# Substitutions in a minibinder against an archaeal phosphotyrosine protein phosphatase I domain-containing protein

The target was a phosphotyrosine protein phosphatase I domain-containing protein from Archaea.

Target sequence: MKKRKKVLCVCAQGLNRSRYMAKYLKNKGYNTQYGGATIEAPNPIYQKNIEWADVIVVVRKRLVPIMRERFNIKRKKLIVLDVSDSPLTLFLENRKLHFLDYIHFQEKWTYPQLRKAIENYLPL

Starting binder: GLKEALLKFIEEVKEEAKKAKGKPKSLSFKDSKGEVLIPVFVRTKAQAKRVEKVIEKVKKKEFKSDEEALKFVREELKEAMEV

Structure prediction before any mutation:
Amino acid sequence: MKKRKKVLCVCAQGLNRSRYMAKYLKNKGYNTQYGGATIEAPNPIYQKNIEWADVIVVVRKRLVPIMRERFNIKRKKLIVLDVSDSPLTLFLENRKLHFLDYIHFQEKWTYPQLRKAIENYLPL
Amino acid sequence: GLKEALLKFIEEVKEEAKKAKGKPKSLSFKDSKGEVLIPVFVRTKAQAKRVEKVIEKVKKKEFKSDEEALKFVREELKEAMEV
């Protein structure tokens, strides 16, 4: 029986994209944790989460330098997605999604984008 | 004009961001037919500081067209609202 890889999922606040990614990967059979990389994150990551991880999935490129400044990542495998949870990143032909409130926008756009983005890295 | 209407909207975004208590709030700038031209989710007080800088940039900028003004504000808010 193979031991499941430990995956740390990271977004800015630890409330949305990383939580969803961790849930999605857990359903795929991984051992997951999640949290926020920014100093004021309501649900932050800590150095112990970095050390626990075999693989770190970061949902946004801008978070990588923030993480390297605040944590010792050393040689950990870092998968960098670039998935925003903001409607302003949509191309104009997707304007139908602009009327959605926060929660429905995440369900209709952000979460599918996260699944699409991680697919190219599976299996982790 | 459009610049003044955009500034009023951006001021509203700033004021909502100052009041942020963790629950996201959806705001949008719409045309006369109700179509959403600029949607934003206000979530953190840090957004308020960045939005203030957008207000300053828009006040100083001369726009040649309504399309240029909308494009400029969309791009500036995309950066300012980043979480």
């Amino acid at each position: 029986m193979k031991k499941r890889k430990k995956v740390l999922c990271v977004c800015a606040q630890g409330l949305n994209r990383s939580r969803y990614m961790a849930k999605y990967l857990k359903n795929k059979g991984y051992n997951t944790q999640y949290g926020g990389a920014t100093i004021e994150a309501p649900n932050p990551i800590y150095q112990k989460n970095i050390e626990w991880a075999d693989v770190i999935v970061v949902v946004r490129k801008r978070l990588v330098p923030i993480m390297r400044e605040r944590f010792n990542i050393k040689r950990k495998k870092l998968i960098v997605l670039d998935v925003s949870d903001s409607p302003l990143t949509l191309f104009l032909e997707n304007r139908k999604l602009h009327f959605l409130d926060y929660i429905h926008f995440q369900e209709k756009w952000t979460y599918p984008q996260l699944r699409k983005a991680i697919e190219n890295y599976l299996p982790l | 004009g459009l610049k003044e209407a955009l500034l009023k909207f951006i001021e509203e975004v700033k004021e909502e961001a100052k009041k942020a208590k963790g629950k996201p709030k959806s705001l949008s700038f719409k045309d006369s037919k109700g179509e959403v031209l600029i949607p934003v989710f206000v979530r953190t007080k840090a957004q308020a500081k960045r939005v203030e800088k957008v207000i300053e940039k828009v006040k100083k900028k001369e726009f040649k067209s309504d399309e240029e003004a909308l494009k400029f504000v969309r791009e500036e808010l995309k950066e300012a609202m980043e979480v």

All structures and effects described here were computed, and none was measured experimentally.

## S26F/F41K

With S26F/F41K, predicted binding was much weaker than for the starting design, the initial baseline. The binder's S26, on strand 1, had hydrogen-bonded to the backbone of target Y102, while F41, on strand 2, lay against target P87, D101, Y102 and F105. The mutant could not be placed reliably. A lysine probably suited that largely nonpolar patch badly, though either substitution could have been responsible.

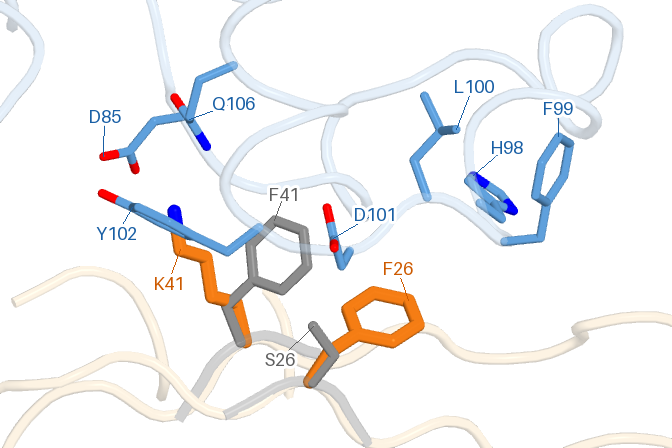
S26F/F41K laid onto the earlier pose near target D101 and Y102, with old side chains gray, new ones orange and target residues blue. Only one of the repeated predictions is pictured each time, with dashes for its possible hydrogen bonds; some don't hold up in repeat predictions, and the text doesn't count them.

## E82W

E82W, in the binder's C-terminal tail, made a poorer predicted binder. The glutamate had formed salt bridges with target R60 and R62. In a shifted pose, the tryptophan lay against target A12 and T38, and its backbone hydrogen-bonded to target R17. These contacts apparently did not repay the loss of the charge pairing.

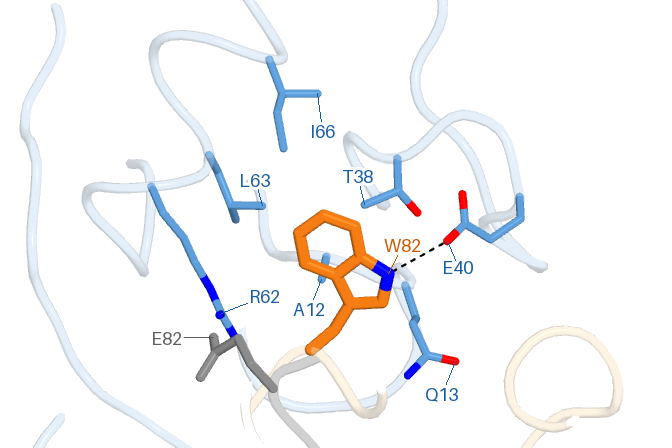
E82W with target A12, T38 and R62.

## F41V/V83I

The predicted effect of F41V/V83I was negative. The smaller valine at 41 kept target P87 and Y102 but no longer reached D101 or F105. At the binder's C-terminus, isoleucine added contact with target A12 but lost a backbone hydrogen bond to R62, which also lost its salt bridge to binder E82. Thinner packing at 41 was a plausible cause, but this mutant did not isolate it.

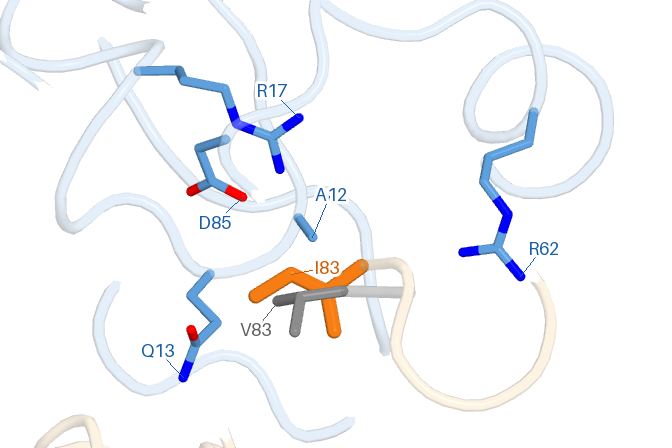
V83I with target A12, Q13, R17 and R62.

## R74K/E82Q

R74K/E82Q weakened predicted binding. Glutamine kept the shape of binder E82 without its charge, and only grazed target R60 and R62. On helix 3, binder R74 had brushed target L88, whereas the lysine sat near the like charge of target R95. Both electrostatic changes may have contributed.

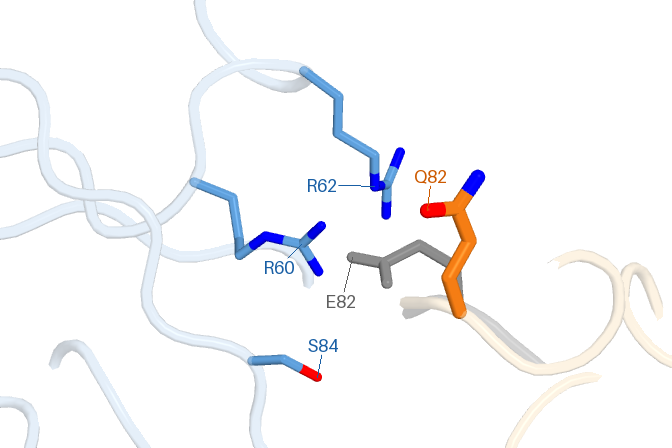
E82Q with target R60, R62 and S84.

## F41I/R43Y

The F41I/R43Y mutant was a poorer predicted binder than the baseline. Of the target patch that binder F41 had covered, isoleucine retained only P87. In the following loop, tyrosine at 43 stayed against target Y102 but could not replace the arginine's salt bridge to target D85. The pose also shifted, bringing binder K78 near the positive charge of target R60, so no single cause stood out.

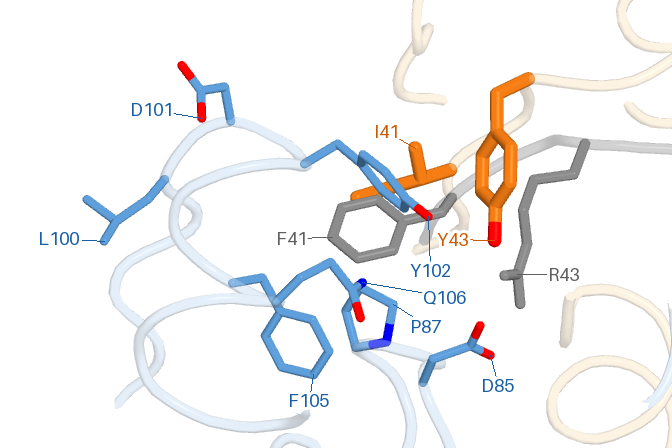
F41I/R43Y with target D85, P87, Y102 and F105.

## E82D

Predicted binding after E82D was essentially unchanged. The shorter acid still paired with target R60 and R62, although it no longer packed against R62. In this pose, charge seemed to matter more than reach. The baseline kept its glutamate.

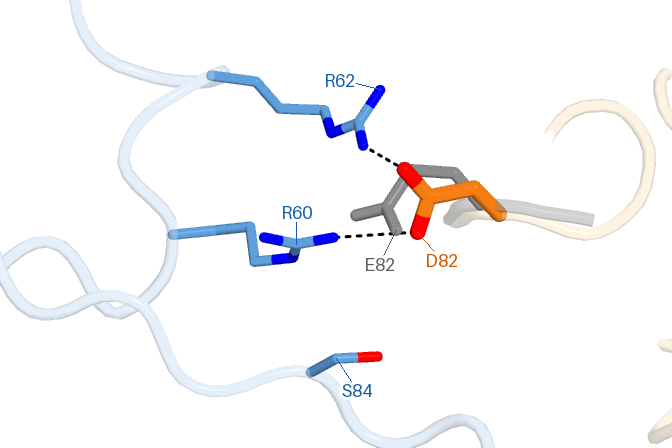
E82D beside target R60, R62 and S84.

## V83R

V83R had a strongly negative predicted effect. The binder's terminal valine had rested on target Q13, with its backbone hydrogen-bonded to target R17 and R62. No dependable complex emerged for the mutant, possibly because the new arginine was repelled by those of the target.

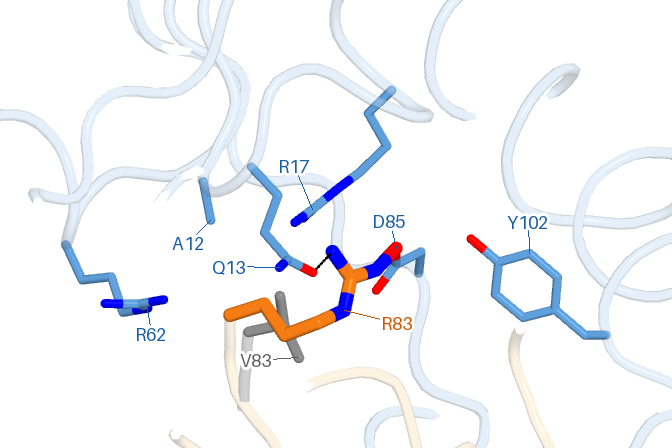
V83R with target Q13, R17 and R62.

## V36N/E82W

Together, V36N/E82W gave a poorer predicted binder. In a binder loop, V36 had lain against target H98 and F99; asparagine kept F99 and hydrogen-bonded to the backbone of H98. The tryptophan at 82 leaned on target R62 but could form neither of the glutamate's salt bridges. Binder E79 picked up a bridge to that arginine, while binder S26 lost its bond to target Y102. Since E82W had been unfavorable alone, the missing acid was the likelier cause, and the effect of V36N remained unknown.

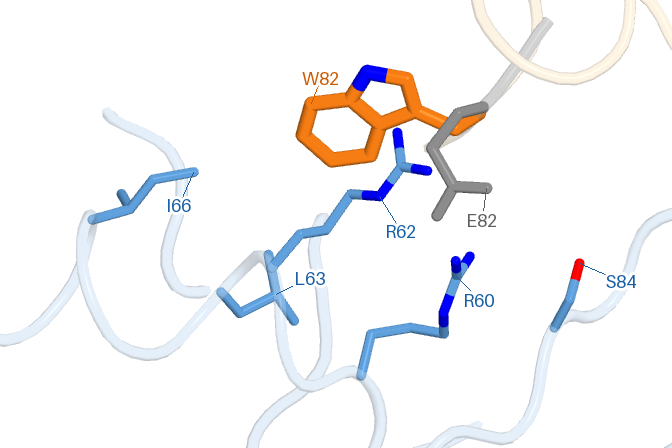
E82W with target R60, R62 and S84.

## V83W

For V83W, predicted binding was weaker. The tryptophan reached target L15 and Y102, and its backbone hydrogen-bonded to target Q13, R17 and D85, though no longer to R62. Elsewhere, binder S26 lost its bond to target Y102, and binder K78 approached target R60. The local contacts looked favorable and did not by themselves explain the result.

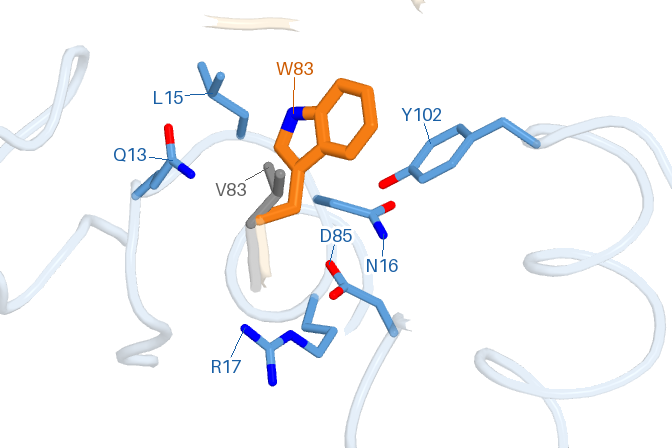
V83W with target Q13, L15, R17 and Y102, the old binder laid onto the new pose.

## R43W

R43W made a better predicted binder and became the baseline. The substitution gave up the salt bridge to target D85, but the indole kept contact with Y102 and extended to L15 and N16. The pose shifted: binder I38 met target L88, binder T44 hydrogen-bonded to target Q13, and binder A46 met target E40. Contacts with target H98 and the bond from binder S26 were lost. The gain may have come from this reseating as well as from the ring itself.

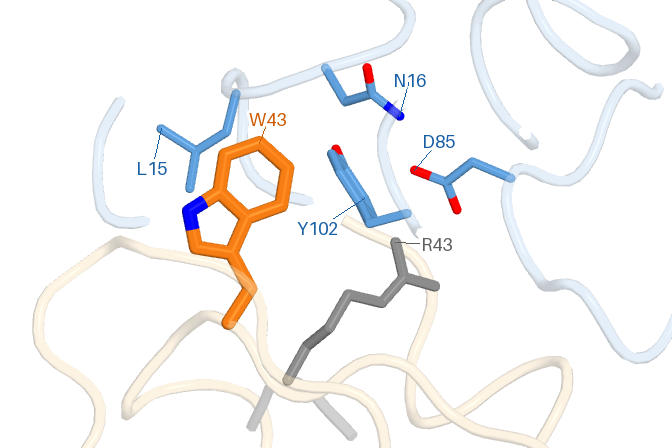
R43W with target L15, N16, D85 and Y102.

## Q47R

Adding Q47R to the R43W baseline made predicted binding far weaker. Binder Q47, on helix 2, had made only glancing contact with target Q13, so little was there to lose, yet the mutant had no trustworthy placement. The longer, positively charged side chain may have been hard to accommodate, but the contacts did not explain so large a drop.

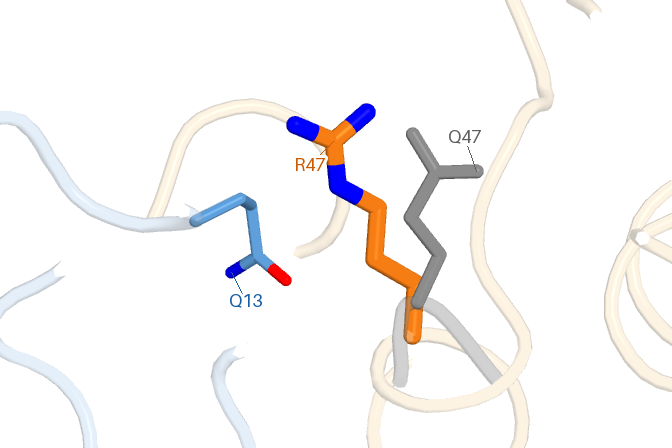
Q47R beside target Q13.

## K78D/E82D

K78D/E82D had a negative predicted effect. Binder K78, on helix 3, had lain against target L88 and T89 with its charge close to R60. Aspartate kept that packing, turned the repulsion into a salt bridge and hydrogen-bonded to target S84 and S86. At 82, aspartate paired with target R17 as well as R60 and R62, but lost the glutamate's hydrogen bond to S84 and came near the negative charge of target D85.

Binder I38 and P39 also came off target L88, and binder W43 left target N16. These losses and the new repulsion may have outweighed the added salt bridges.

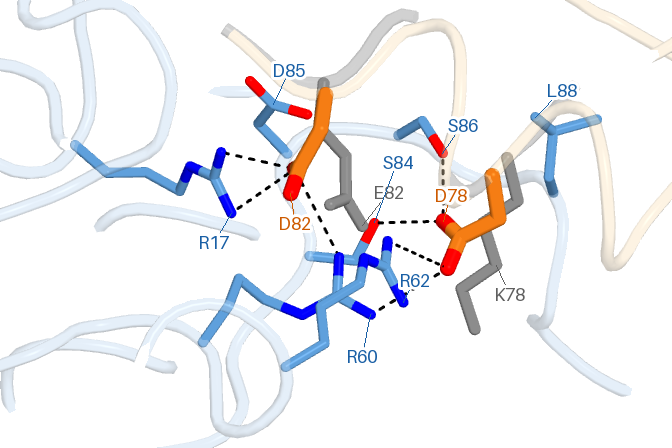
K78D/E82D with target R17, R60, R62, S84 and D85.

## E82I

The E82I mutant was a far poorer predicted binder. In the baseline, binder E82 packed against target R60 and S84, hydrogen-bonded to S84 and formed salt bridges with R60 and R62. An isoleucine side chain could supply none of those polar interactions, which probably explained why no convincing complex was found.

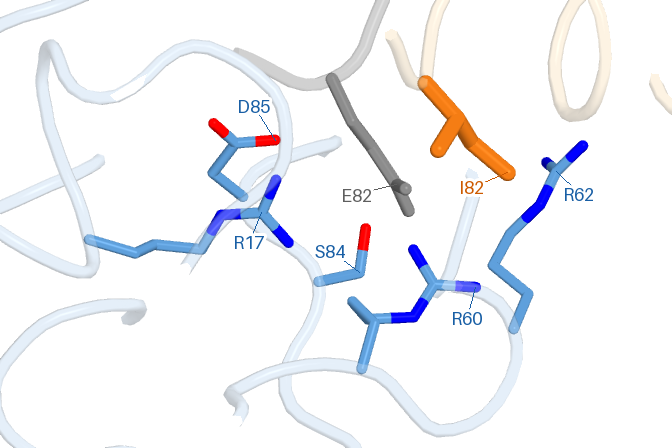
E82I with target R60, R62 and S84.

## R74Q/V83F

With R74Q/V83F, the predicted effect was strongly negative. Glutamine at binder position 74 lay against target L92, where arginine had met L88. Phenylalanine at 83 packed against target A12 and Q13 but lacked the backbone hydrogen bonds that the baseline's valine made to target Q13, G14 and D85. The ring may have pushed the terminus out of its seat, although R74Q could also have contributed. Binder K78 no longer sat near target R60, but that relief was evidently not enough.

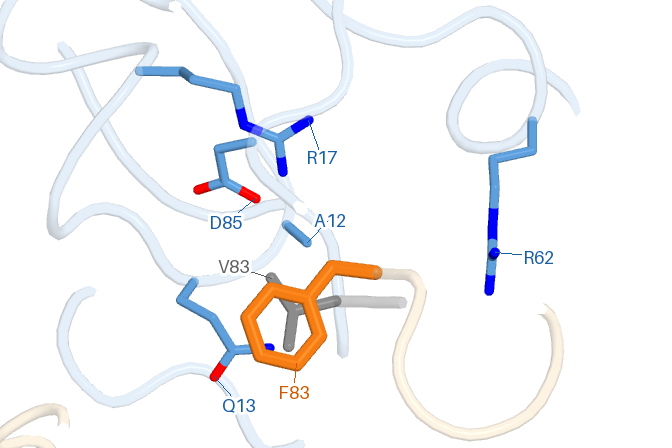
V83F with target A12, Q13 and D85, the old binder laid onto the new pose.

## E82D on the R43W background

On this baseline, E82D left predicted binding much weaker, and the mutant could not be positioned with confidence. The same substitution had been neutral in the starting design. After the pose shifted, binder E82 engaged target S84 as well as R60 and R62, and its extra methylene may have become necessary to reach them while the terminus stayed seated. A substitution tolerated in one pose was therefore no guide to another.

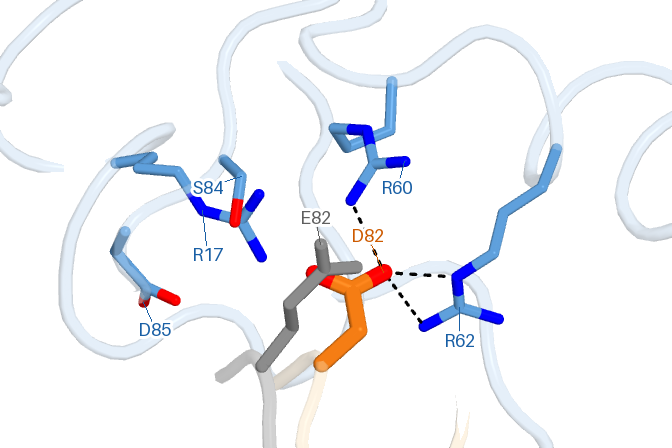
E82D with target R17, R60, R62, S84 and D85.

## W43Q/A46V

W43Q/A46V gave stronger predicted binding, and both substitutions were carried into the baseline. Glutamine at 43 gave up the indole's contacts with target L15 and N16, but stayed against Y102 and added a hydrogen bond to it. On helix 2, binder A46 had touched only target E40, whereas the larger valine also reached Q13 and P42. Binder R50 moved away from the like charge of target R62 and hydrogen-bonded to the backbone of target I39.

Fuller packing at 46 and the polar contact at 43 were both plausible sources of the gain, and neither was tested alone. At least with valine present, the tryptophan was dispensable.

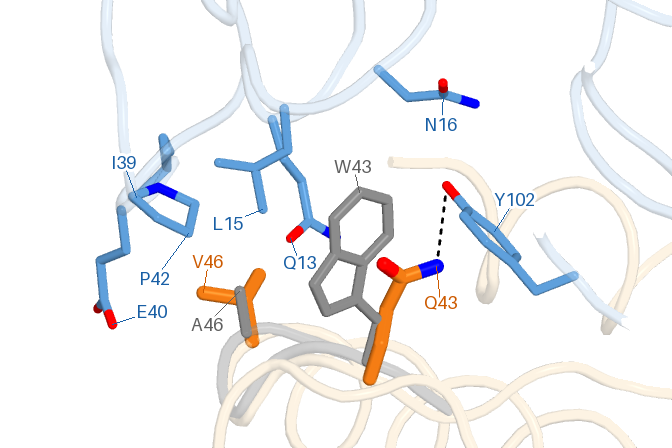
W43Q/A46V with target Q13, E40, P42 and Y102.

## K78W

K78W made no appreciable difference to predicted binding. Tryptophan removed the positive charge near target R60, kept L88 and T89, added packing against R60, S84 and L92, and hydrogen-bonded to S84 and T89. The contacts did not explain why this brought no benefit. Lysine stayed in the baseline.

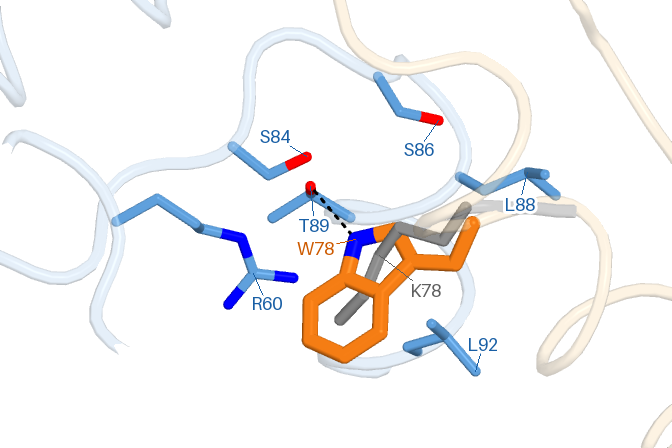
K78W with target R60, S84, L88, T89 and L92.

## F41I

F41I on its own produced a much poorer predicted binder. Isoleucine held on to target P87 and Y102 but lost D101 and F105. Along the same strand, binder I38 came off target L88 and binder P39 off target P87, against the gain of a hydrogen bond from binder R50 to target T38. This mutant isolated position 41 and suggested that a branched aliphatic side chain could not cover the patch as the flat ring did, consistent with the earlier double mutants.

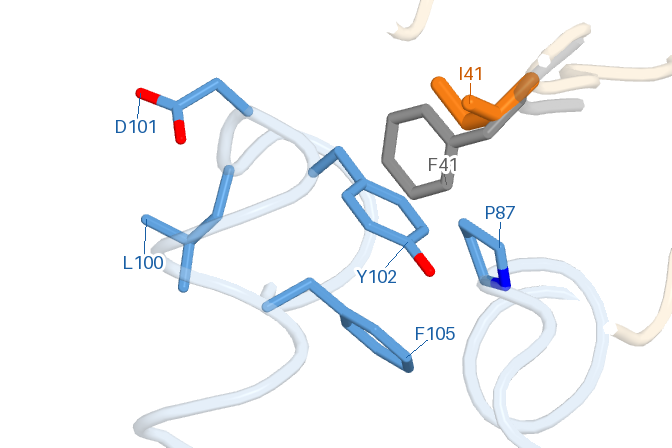
F41I with target P87, D101, Y102 and F105.

## The final design and the target's preferences

The best design was the baseline set by W43Q/A46V. It differed from the start by R43Q/A46V, and its predicted binding was far stronger, with a confidently modelled interface.

Final binder: GLKEALLKFIEEVKEEAKKAKGKPKSLSFKDSKGEVLIPVFVQTKVQAKRVEKVIEKVKKKEFKSDEEALKFVREELKEAMEV

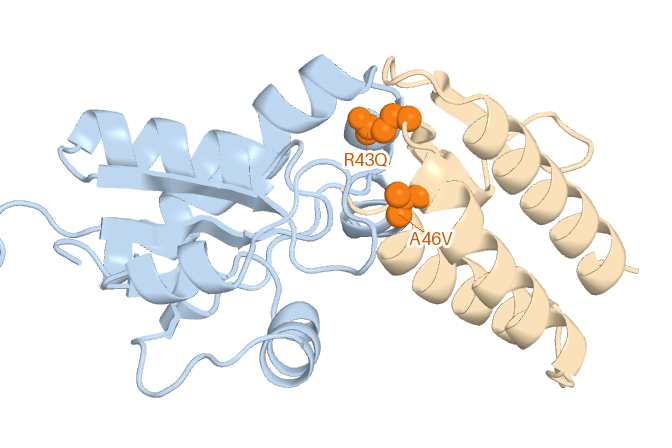
The whole final complex, with the target pale blue, the binder pale orange and the R43Q/A46V side chains as orange spheres.

The predictions favored a phenylalanine at binder position 41, spread over target P87, D101, Y102 and F105, with the nonpolar binder residues I38 and P39 against target L88. They also favored glutamate at 82, pairing with target R60 and R62 and reaching S84, followed by a compact valine at 83 whose backbone bonded to target Q13, G14 and D85.

The predicted gains came from positions 43 and 46, where the best combination was a glutamine hydrogen-bonded to target Y102 and a small nonpolar valine against target Q13, E40 and P42. Binder T44, K49 and E79 supported the final interface through polar contacts with target Q13, E40 and R62 respectively, though none was varied. Position 78 accepted either lysine or tryptophan.

The predictions argued against smaller or charged side chains at 41, uncharged ones at 82, aspartate at 82 once the pose had shifted, larger or positive residues at 83, and arginine at 47. Extra contacts at a substituted residue did not reliably mean stronger predicted binding.